Fitting an antibody to Ribonuclease PH

How does a protein grip a surface that is partly oily, partly polar and carries charges of both signs? This site on Ribonuclease PH from Actinomycetes spans strands, loops and helices. Its backbone groups and hydroxyls need well-aligned hydrogen-bond partners, while its nonpolar patches need a close fit.

Target sequence: MKRGDVIKKIKKAAKAASLEFEQYELTRHTGIRVGGTSTTISRSSSDMPDVFAETIFKQLESELGKGWWRS

Starting antibody Fv, heavy chain (HC) and light chain (LC): VH: EVQLVESGGGLVQPGGSLRLSCAASGFTLSNSGIHWVRQAPGKGLEWVAYIDLYIGSKSYADSVKGRFTISADTSKNTAYLQMNSLRAEDTAVYYCARAITYPIGGGGYIILDYMGYWGQGTLVTVSS VL: DIQMTQSPSSLSASVGDRVTITCRASQSISSSLAWYQQKPGKAPKLLIYSASTLQSGVPSRFSGSRSGTDFTLTISSLQPEDFATYYCQQHYKSVKTFGQGTKVEIK

Here is the predicted structure of the unmutated complex.
């Protein structure tokens, strides 16, 4: 997936769930907070493997729902 | 081997100040999140503050906003709670607790702010 | 703030009983809920996070479930070491709110 599409997908889902969403630009990463979960996305590539994107999405399941990225 | 040790509790007069320390071992504090939680004698748990040391965000309970400051010194692997303008209702055992943290590729982390590991607590008594 | 209402406030049960503790959120919190156990004179211990995920080292007799804004902690067969106070905590907003606690006493 493209890095920008991963971020957009998270932001859209957080808005739909009325969750706090924050984005931070760090030296080598973009930091994302959704409710009680914080994660980072590398800035060094516009593309990421689908398996890596899915790892990030799975960590947001407590906020966004089980399998939320598949609907 | 994850350990959190609180210190700095004691007896203080109303309006006074105290600084609590939370010394971490078995993990690097700079890639983590730390909570403070308190429990007044015979009462339930009350969340106080949280710091995410990776992204730098802080949050506070309304009951302590403007009086308490959460911070950390990563060179000492220690978090702090600066408590000013103390009141009798601040009398409690104060715990620090570590968020659940997972490393991910590229030097990144995922932090879930559930309280996965707790210290033993330090007693603060605010009494005239 | 999100209010978390636990019930019952206390209960007594025998070793081997199935024990159920409930926690209701004042609004939707998705599955962003944790359960903690606290024994007298000790720090709390995380049992369950994300409503139903068992923390490492926690016995399998503990389980968590969600129905809408109602959350349940179940102890399938109560043991003597399960005498404790149990707290839920919402995790959905930056301000974290605990329930009032449920004291479990063994007869």
């Amino acid at each position: 997936m493209k890095r920008g599409d991963v971020i957009k997908k998270i932001k859209k889902a957080a808005k739909a769930a009325s969750l706090e969403f924050e984005q931070y630009e760090l030296t080598r990463h973009t930091g994302i907070r959704v409710g009680g979960t914080s994660t980072t996305i590398s800035r060094s590539s516009s593309d990421m493997p689908d398996v890596f994107a899915e790892t990030i999405f799975k960590q947001l399941e407590s906020e966004l729902g089980k399998g939320w990225w598949r609907s | 081997e994850v350990q959190l040790v609180e210190s700095g509790g004691g007896l203080v007069q109303p309006g006074g100040s105290l600084r609590l320390s939370c010394a971490a071992s078995g993990f690097t504090l700079s890639n983590s999140g730390i909570h403070w939680v308190r429990q007044a004698p015979g009462k339930g748990l009350e969340w106080v503050a949280y710091i995410d040391l990776y992204i730098g965000s802080k949050s506070y309970a309304d009951s302590v906003k403007g009086r308490f400051t959460i911070s950390a010194d990563t060179s000492k692997n220690t978090a702090y709670l600066q408590m000013n303008s103390l009141r009798a209702e601040d009398t409690a055992v104060y715990y620090c607790a570590r968020a659940i943290t997972y490393p991910i590729g590229g030097g990144g982390y995922i932090i879930l702010d559930y309280m996965g590991y707790w210290g033993q607590g330090t007693l603060v008594t605010v009494s005239s | 703030d999100i209010q978390m209402t636990q019930s019952p406030s206390s209960l007594s049960a025998s070793v081997g009983d199935r024990v159920t503790i409930t926690c209701r959120a004042s609004q939707s919190i998705s599955s962003s809920l944790a359960w903690y156990q606290q024994k007298p004179g000790k720090a709390p211990k995380l049992l369950i996070y994300s409503a139903s995920t068992l923390q490492s080292g926690v016995p399998s007799r503990f389980s968590g479930s969600r129905s809408g804004t109602d959350f349940t902690l179940t102890i399938s067969s109560l043991q003597p070491e399960d005498f404790a106070t149990y707290y839920c905590q919402q995790h959905y907003k930056s301000v974290k709110t605990f329930g009032q606690g449920t004291k479990v006493e063994i007869k």

Numbering is sequential along each chain. Antibody residues carry HC or LC, and unprefixed residues belong to the target. All structures and binding outcomes here are computational predictions, and none has been measured.

At the start, CDR-H3 hydrogen bonds to His29, Gly36, Ser38 and Thr40, CDR-H2 covers Tyr24 and Leu26, and the LC reaches Leu19 and Glu63. Each candidate is built on, and compared with, the best design so far, called the working design.

1. What does HC G105S + LC H91R do in the two CDR3 loops? Result: Predicted affinity increases. LC His91 only grazes Gly36 and Glu63, whereas the longer, positive arginine forms a salt bridge with Glu63, packs against Gly36 and hydrogen bonds to its backbone. HC Ser105 has no stable contact, and a few interactions disappear elsewhere, including HC Tyr102 against Gln59. The arginine is the likelier cause, though it is not tested alone. Both mutations enter the working design.

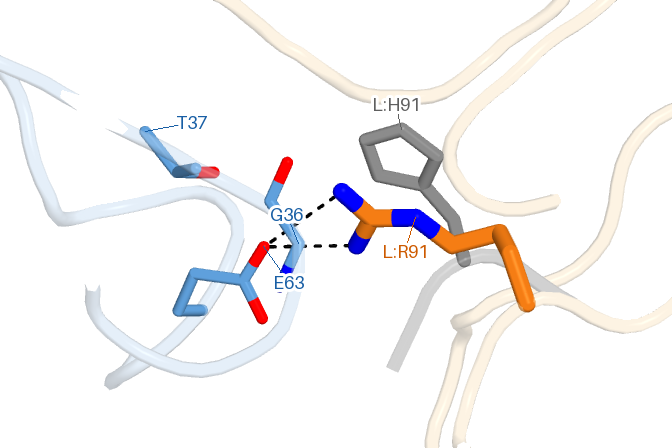
LC H91R near Gly36, Thr37 and Glu63, with the old side chain gray, the new one orange and target residues blue. These views use one predicted model apiece and draw its polar contacts as dashes; the discussion ignores those that don't recur across predictions.

2. How does HC D113T, in CDR-H3, fare? Result: The candidate is far less likely to bind, by the model. HC Asp113 rests against Gly36 and pairs with it backbone to backbone. With threonine, no reliable bound arrangement emerges, so there are no new contacts to inspect. Branching close to the backbone may disturb the loop's shape. Aspartate stays.

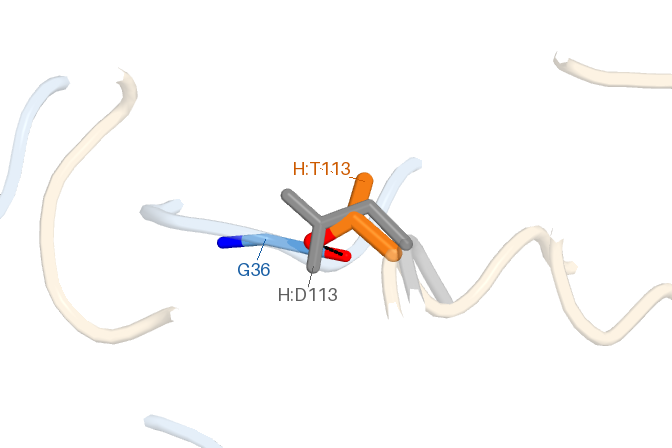
HC D113T beside Gly36.

3. What follows from HC I34M + T101S, in CDR-H1 and CDR-H3? Result: Predicted affinity is about the same. Neither position holds a lasting contact with the target before or after, which may explain why these modest substitutions matter so little. Neither is kept.

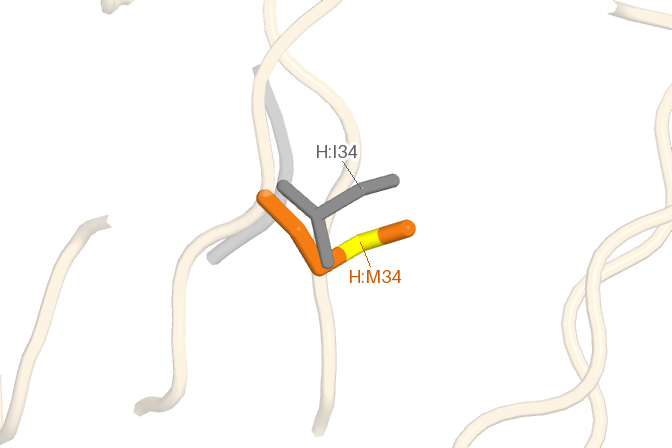
HC I34M, with no target residue near enough to draw.

4. What happens when HC Y54F removes a hydroxyl from CDR-H2? Result: The design is predicted to bind more tightly. Both rings lie against Leu26 and Thr40, and a hydrogen bond from LC Ser94 to Glu20 appears elsewhere. The tyrosine has no hydrogen bond to the target to lose, so a purely nonpolar ring may be easier to bury here. HC Phe54 is carried forward.

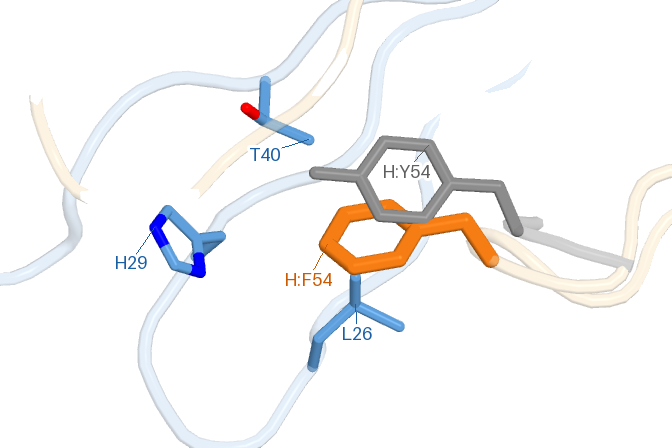
HC Y54F with Leu26, His29 and Thr40.

5. What is the effect of HC G108Y, in the glycine run of CDR-H3? Result: Predicted affinity falls. The glycine skims His29 and Thr40, and the much larger tyrosine only skims Thr40. HC Gly106 loses its backbone hydrogen bond to His29, and HC Phe54 leaves Leu26. New contacts with Thr55, Ser62 and Glu63 apparently do not compensate. The ring probably shifts the loop, and glycine remains.

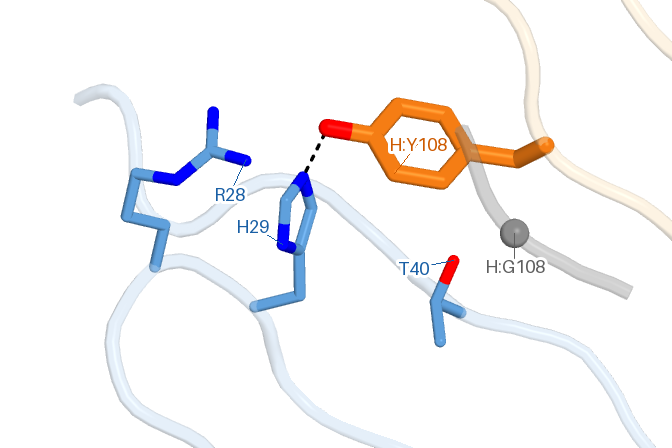
HC G108Y near Arg28, His29 and Thr40.

6. How does CDR-H3 respond to HC Y109L + I110H + L112I? Result: This candidate is predicted to bind worse. HC Leu109 gains a backbone hydrogen bond to Thr40, and HC His110 keeps the packing on Gln59 while adding a bond to its backbone. HC Ile112, however, loosens the contact leucine has with Thr37. The added bonds do not account for the decline, and no single mutation can be blamed. The set is dropped.

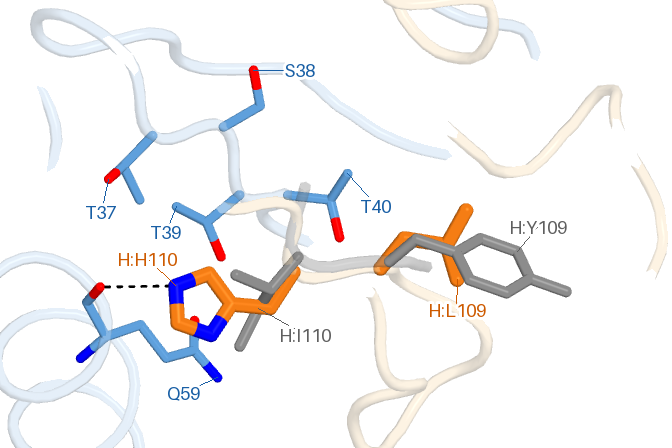
HC I110H and Y109L with Thr37, Ser38, Thr39, Thr40 and Gln59.

7. What does HC D113H bring to CDR-H3? Result: Predicted affinity holds roughly level. Histidine preserves the backbone pairing with Gly36, adds packing against Arg33 and Thr37, and hydrogen bonds to Ser38. Other CDR-H3 contacts form too, while LC Tyr92 loses its bond to the Ala17 backbone. A negative charge thus seems dispensable here, and extra contacts need not improve a prediction. The working design is unchanged.

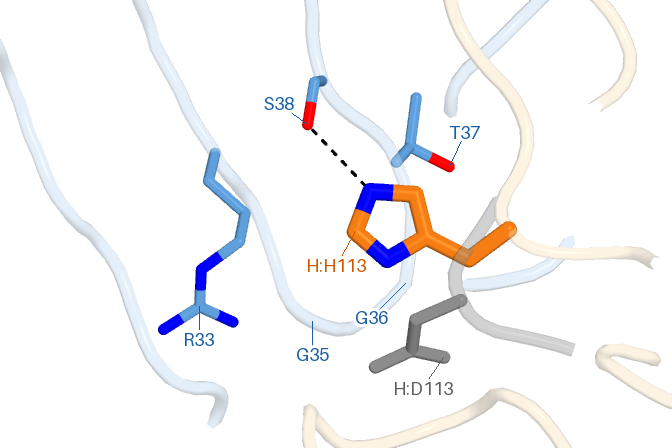
HC D113H with Arg33, Gly35, Gly36, Thr37 and Ser38.

8. What comes of HC S57F, in CDR-H2? Result: Predicted affinity rises sharply. The small serine touches Tyr24, whereas phenylalanine lies against Arg33. An aromatic face suits arginine's flat, positive end group, so a cation–π interaction is a plausible reason. The gain comes even though HC Leu112 slips from Thr37 and LC Tyr92 loses its bond to Ala17. HC Phe57 joins the working design.

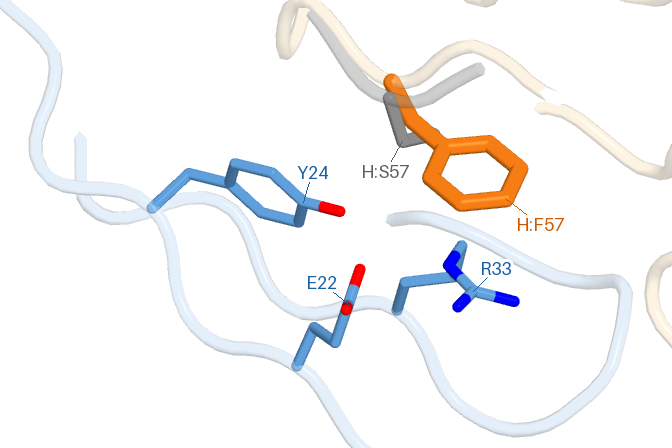
HC S57F with Glu22, Tyr24 and Arg33.

9. How does HC L112I fare on its own in CDR-H3? Result: The design is predicted to bind better. Both isomers make only glancing contact with Gly36 and Thr37, so the contacts leave the gain unexplained. Isoleucine may favor an extended backbone at this position. The mutation is kept, although it also belongs to the weaker candidate 6, a reminder that a group's outcome need not describe each member.

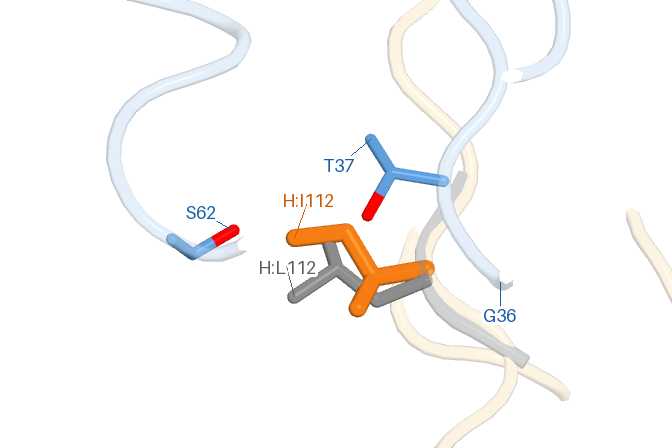
HC L112I near Gly36, Thr37 and Ser62.

10. What happens when HC D52E lengthens an acid in CDR-H2? Result: Predicted affinity decreases. Glutamate keeps the hydrogen bond to Ser38 and reaches Arg33 for a salt bridge, and HC Asp113 also pairs with that arginine. But Arg33 now sits near the positive LC Lys96, HC Ile55 leaves Ser38, and HC Gly106 loses its bond to His29. These costs may outweigh the new charge pairs. The shorter aspartate is retained.

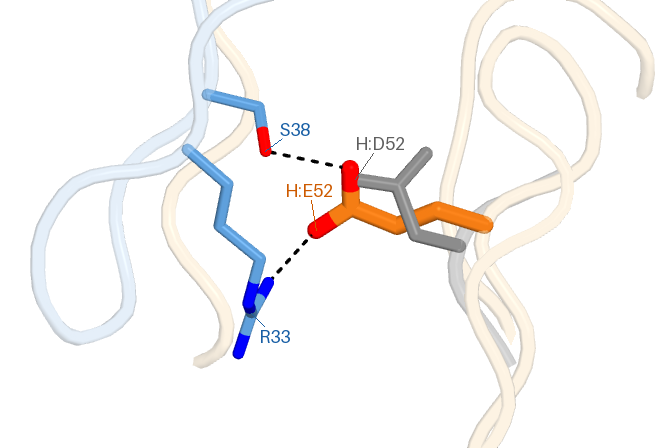
HC D52E with Arg33 and Ser38.

11. What does HC F57L do in CDR-H2? Result: The candidate is predicted to bind much more weakly. In the current working design, HC Phe57 spans both Tyr24 and Arg33. Leucine keeps only Arg33, and HC Ile55 loses its packing on Ser38. Being hydrophobic is apparently not enough, so the phenylalanine stays.

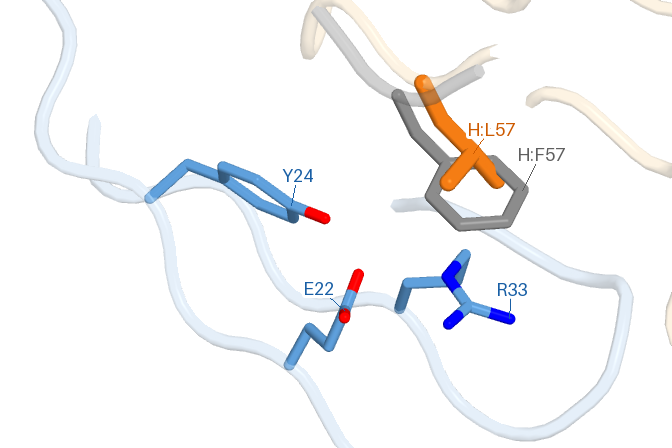
HC F57L with Glu22, Tyr24 and Arg33.

12. What is the outcome of HC F57H + Y109L, in CDR-H2 and CDR-H3? Result: Binding is less likely, by the model. Histidine packs against Arg33 and hydrogen bonds to it and to Glu22, but gives up Tyr24. HC Leu109 again makes a backbone bond to Thr40. A smaller, polar ring may be a poor substitute for phenylalanine, though the two mutations cannot be separated. Both are set aside.

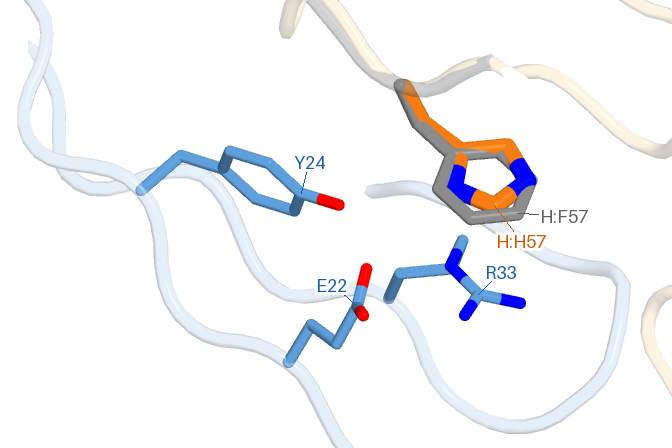
HC F57H with Glu22, Tyr24 and Arg33.

13. How does HC G107L play out in the glycine run of CDR-H3? Result: Predicted affinity falls steeply. The glycine only brushes His29. Leucine bonds to His29 through its backbone, while HC Gly106 loses its own bond to that residue. This exchange hardly explains so large a drop, and the loop may need a backbone shape that comes easily only to glycine. The mutation is not kept.

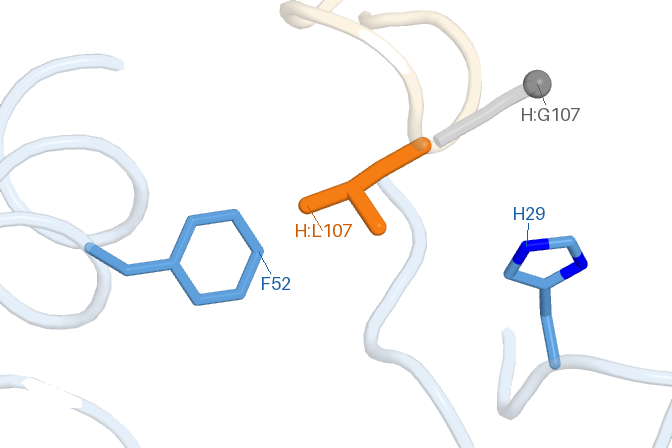
HC G107L near His29 and Phe52.

14. What does HC F57I change in CDR-H2? Result: The design is predicted to bind worse. Isoleucine keeps Tyr24 but loses Arg33, the reverse of leucine. HC Ile55 again comes away from Ser38, while LC Tyr92 gains a bond to the Ser18 backbone. Neither branched side chain seems able to cover what the ring covers, and HC Phe57 remains.

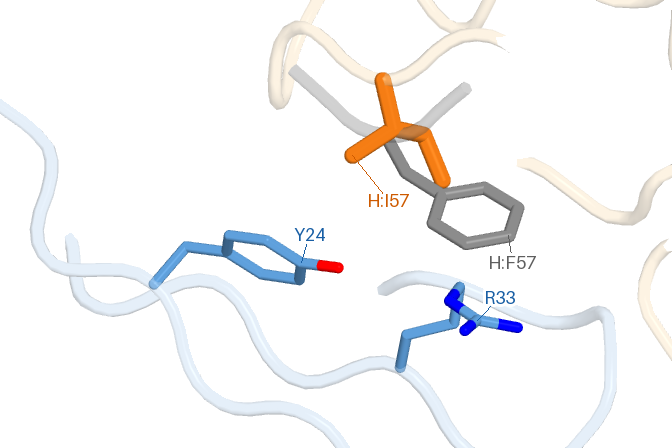
HC F57I with Tyr24 and Arg33.

15. What follows from HC D113E + LC S32Y + LC Y92R, across CDR-H3, CDR-L1 and CDR-L3? Result: Predicted affinity decreases. HC Glu113 keeps Gly36 and adds a salt bridge to Arg33. LC Tyr32 reaches Leu19 and Glu63, where serine only grazes Glu63. LC Arg92 preserves the Ala17 and Leu19 contacts and adds a bond to the Ser18 backbone. However, LC Arg91 loses its bond to Gly36, HC Ile55 leaves Ser38, and LC Lys96 lies near Arg33. These side effects may explain the decline, but no one mutation is singled out. All three are dropped.

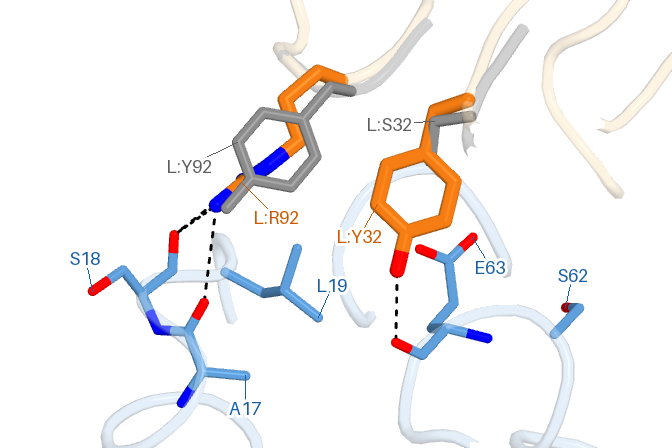
LC Y92R and S32Y with Ala17, Ser18, Leu19, Ser62 and Glu63.

16. How does HC F57M fare in CDR-H2? Result: This candidate is predicted to bind more weakly. Methionine touches both Tyr24 and Arg33, just as phenylalanine does. Reaching the same partners is apparently insufficient, which suggests that the ring's rigid, flat face matters. Phenylalanine is retained.

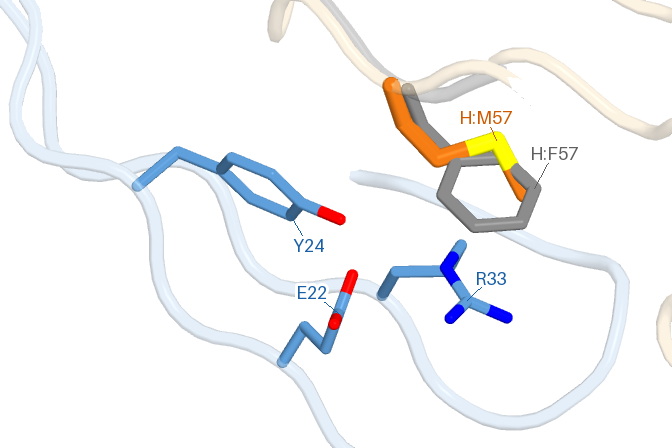
HC F57M with Glu22, Tyr24 and Arg33.

17. What does HC G106M + Y109W + I110L do in CDR-H3? Result: Predicted affinity rises. HC Met106 preserves the backbone bond to His29 and adds packing against Ser42. HC Trp109 makes a backbone bond to Thr40, which the tyrosine only skims, and HC Leu110 takes over the packing on Gln59. The Thr40 bond also appears in the weaker candidates 6 and 12, so it is no guarantee of improvement. The three mutations share the credit and are all kept.

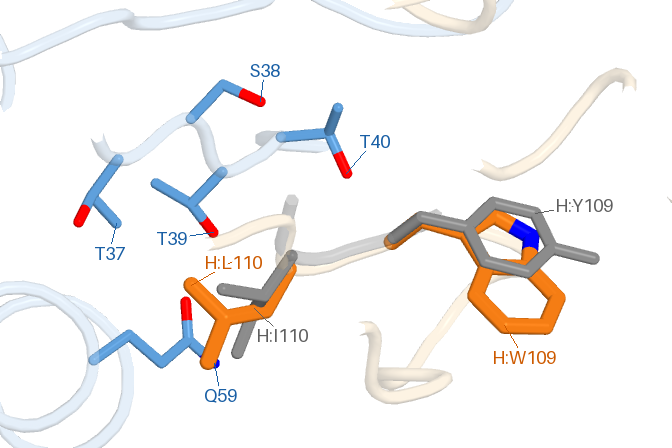
HC I110L and Y109W with Thr37, Ser38, Thr39, Thr40 and Gln59.

Candidate 17 is the best design overall, with a confidently modelled interface and far higher predicted affinity than the start. It carries HC Y54F + S57F + G105S + G106M + Y109W + I110L + L112I and LC H91R.

Final design: VH: EVQLVESGGGLVQPGGSLRLSCAASGFTLSNSGIHWVRQAPGKGLEWVAYIDLFIGFKSYADSVKGRFTISADTSKNTAYLQMNSLRAEDTAVYYCARAITYPISMGGWLIIDYMGYWGQGTLVTVSS VL: DIQMTQSPSSLSASVGDRVTITCRASQSISSSLAWYQQKPGKAPKLLIYSASTLQSGVPSRFSGSRSGTDFTLTISSLQPEDFATYYCQQRYKSVKTFGQGTKVEIK

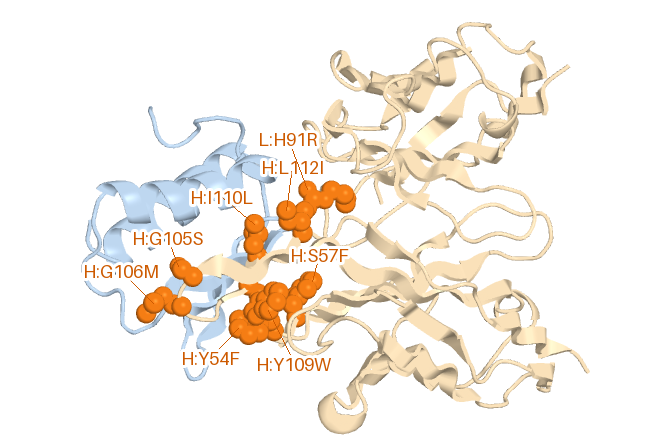
The whole final complex, with the target pale blue, the antibody pale orange and side chains that differ from the start as orange spheres.

What, then, does this target want? The predictions favor a CDR-H3 whose backbone hydrogen bonds to His29, Thr40, Ser38 and Gly36, through HC Met106, Trp109, Ile111 and Asp113 respectively. Nonpolar side chains support it, with HC Ile104 and Leu110 against Gln59 and isoleucine at HC 112.

In CDR-H2, they favor phenylalanine at HC 57, over Tyr24 and Arg33, and at HC 54, over Leu26 and Thr40. Nearby, HC Ile55 supplies packing and the short HC Asp52 bonds to Ser38. On the LC, the best design places a long, positive side chain at 91 to meet Glu63 and keeps Tyr92 against Leu19.

The predictions argue against bulky replacements for the glycines at HC 107 and 108, threonine at HC 113, and aliphatic substitutes for HC Phe57. They also discourage reaching for Arg33 with longer acids, since both candidates that do so lose established contacts and are predicted to bind worse.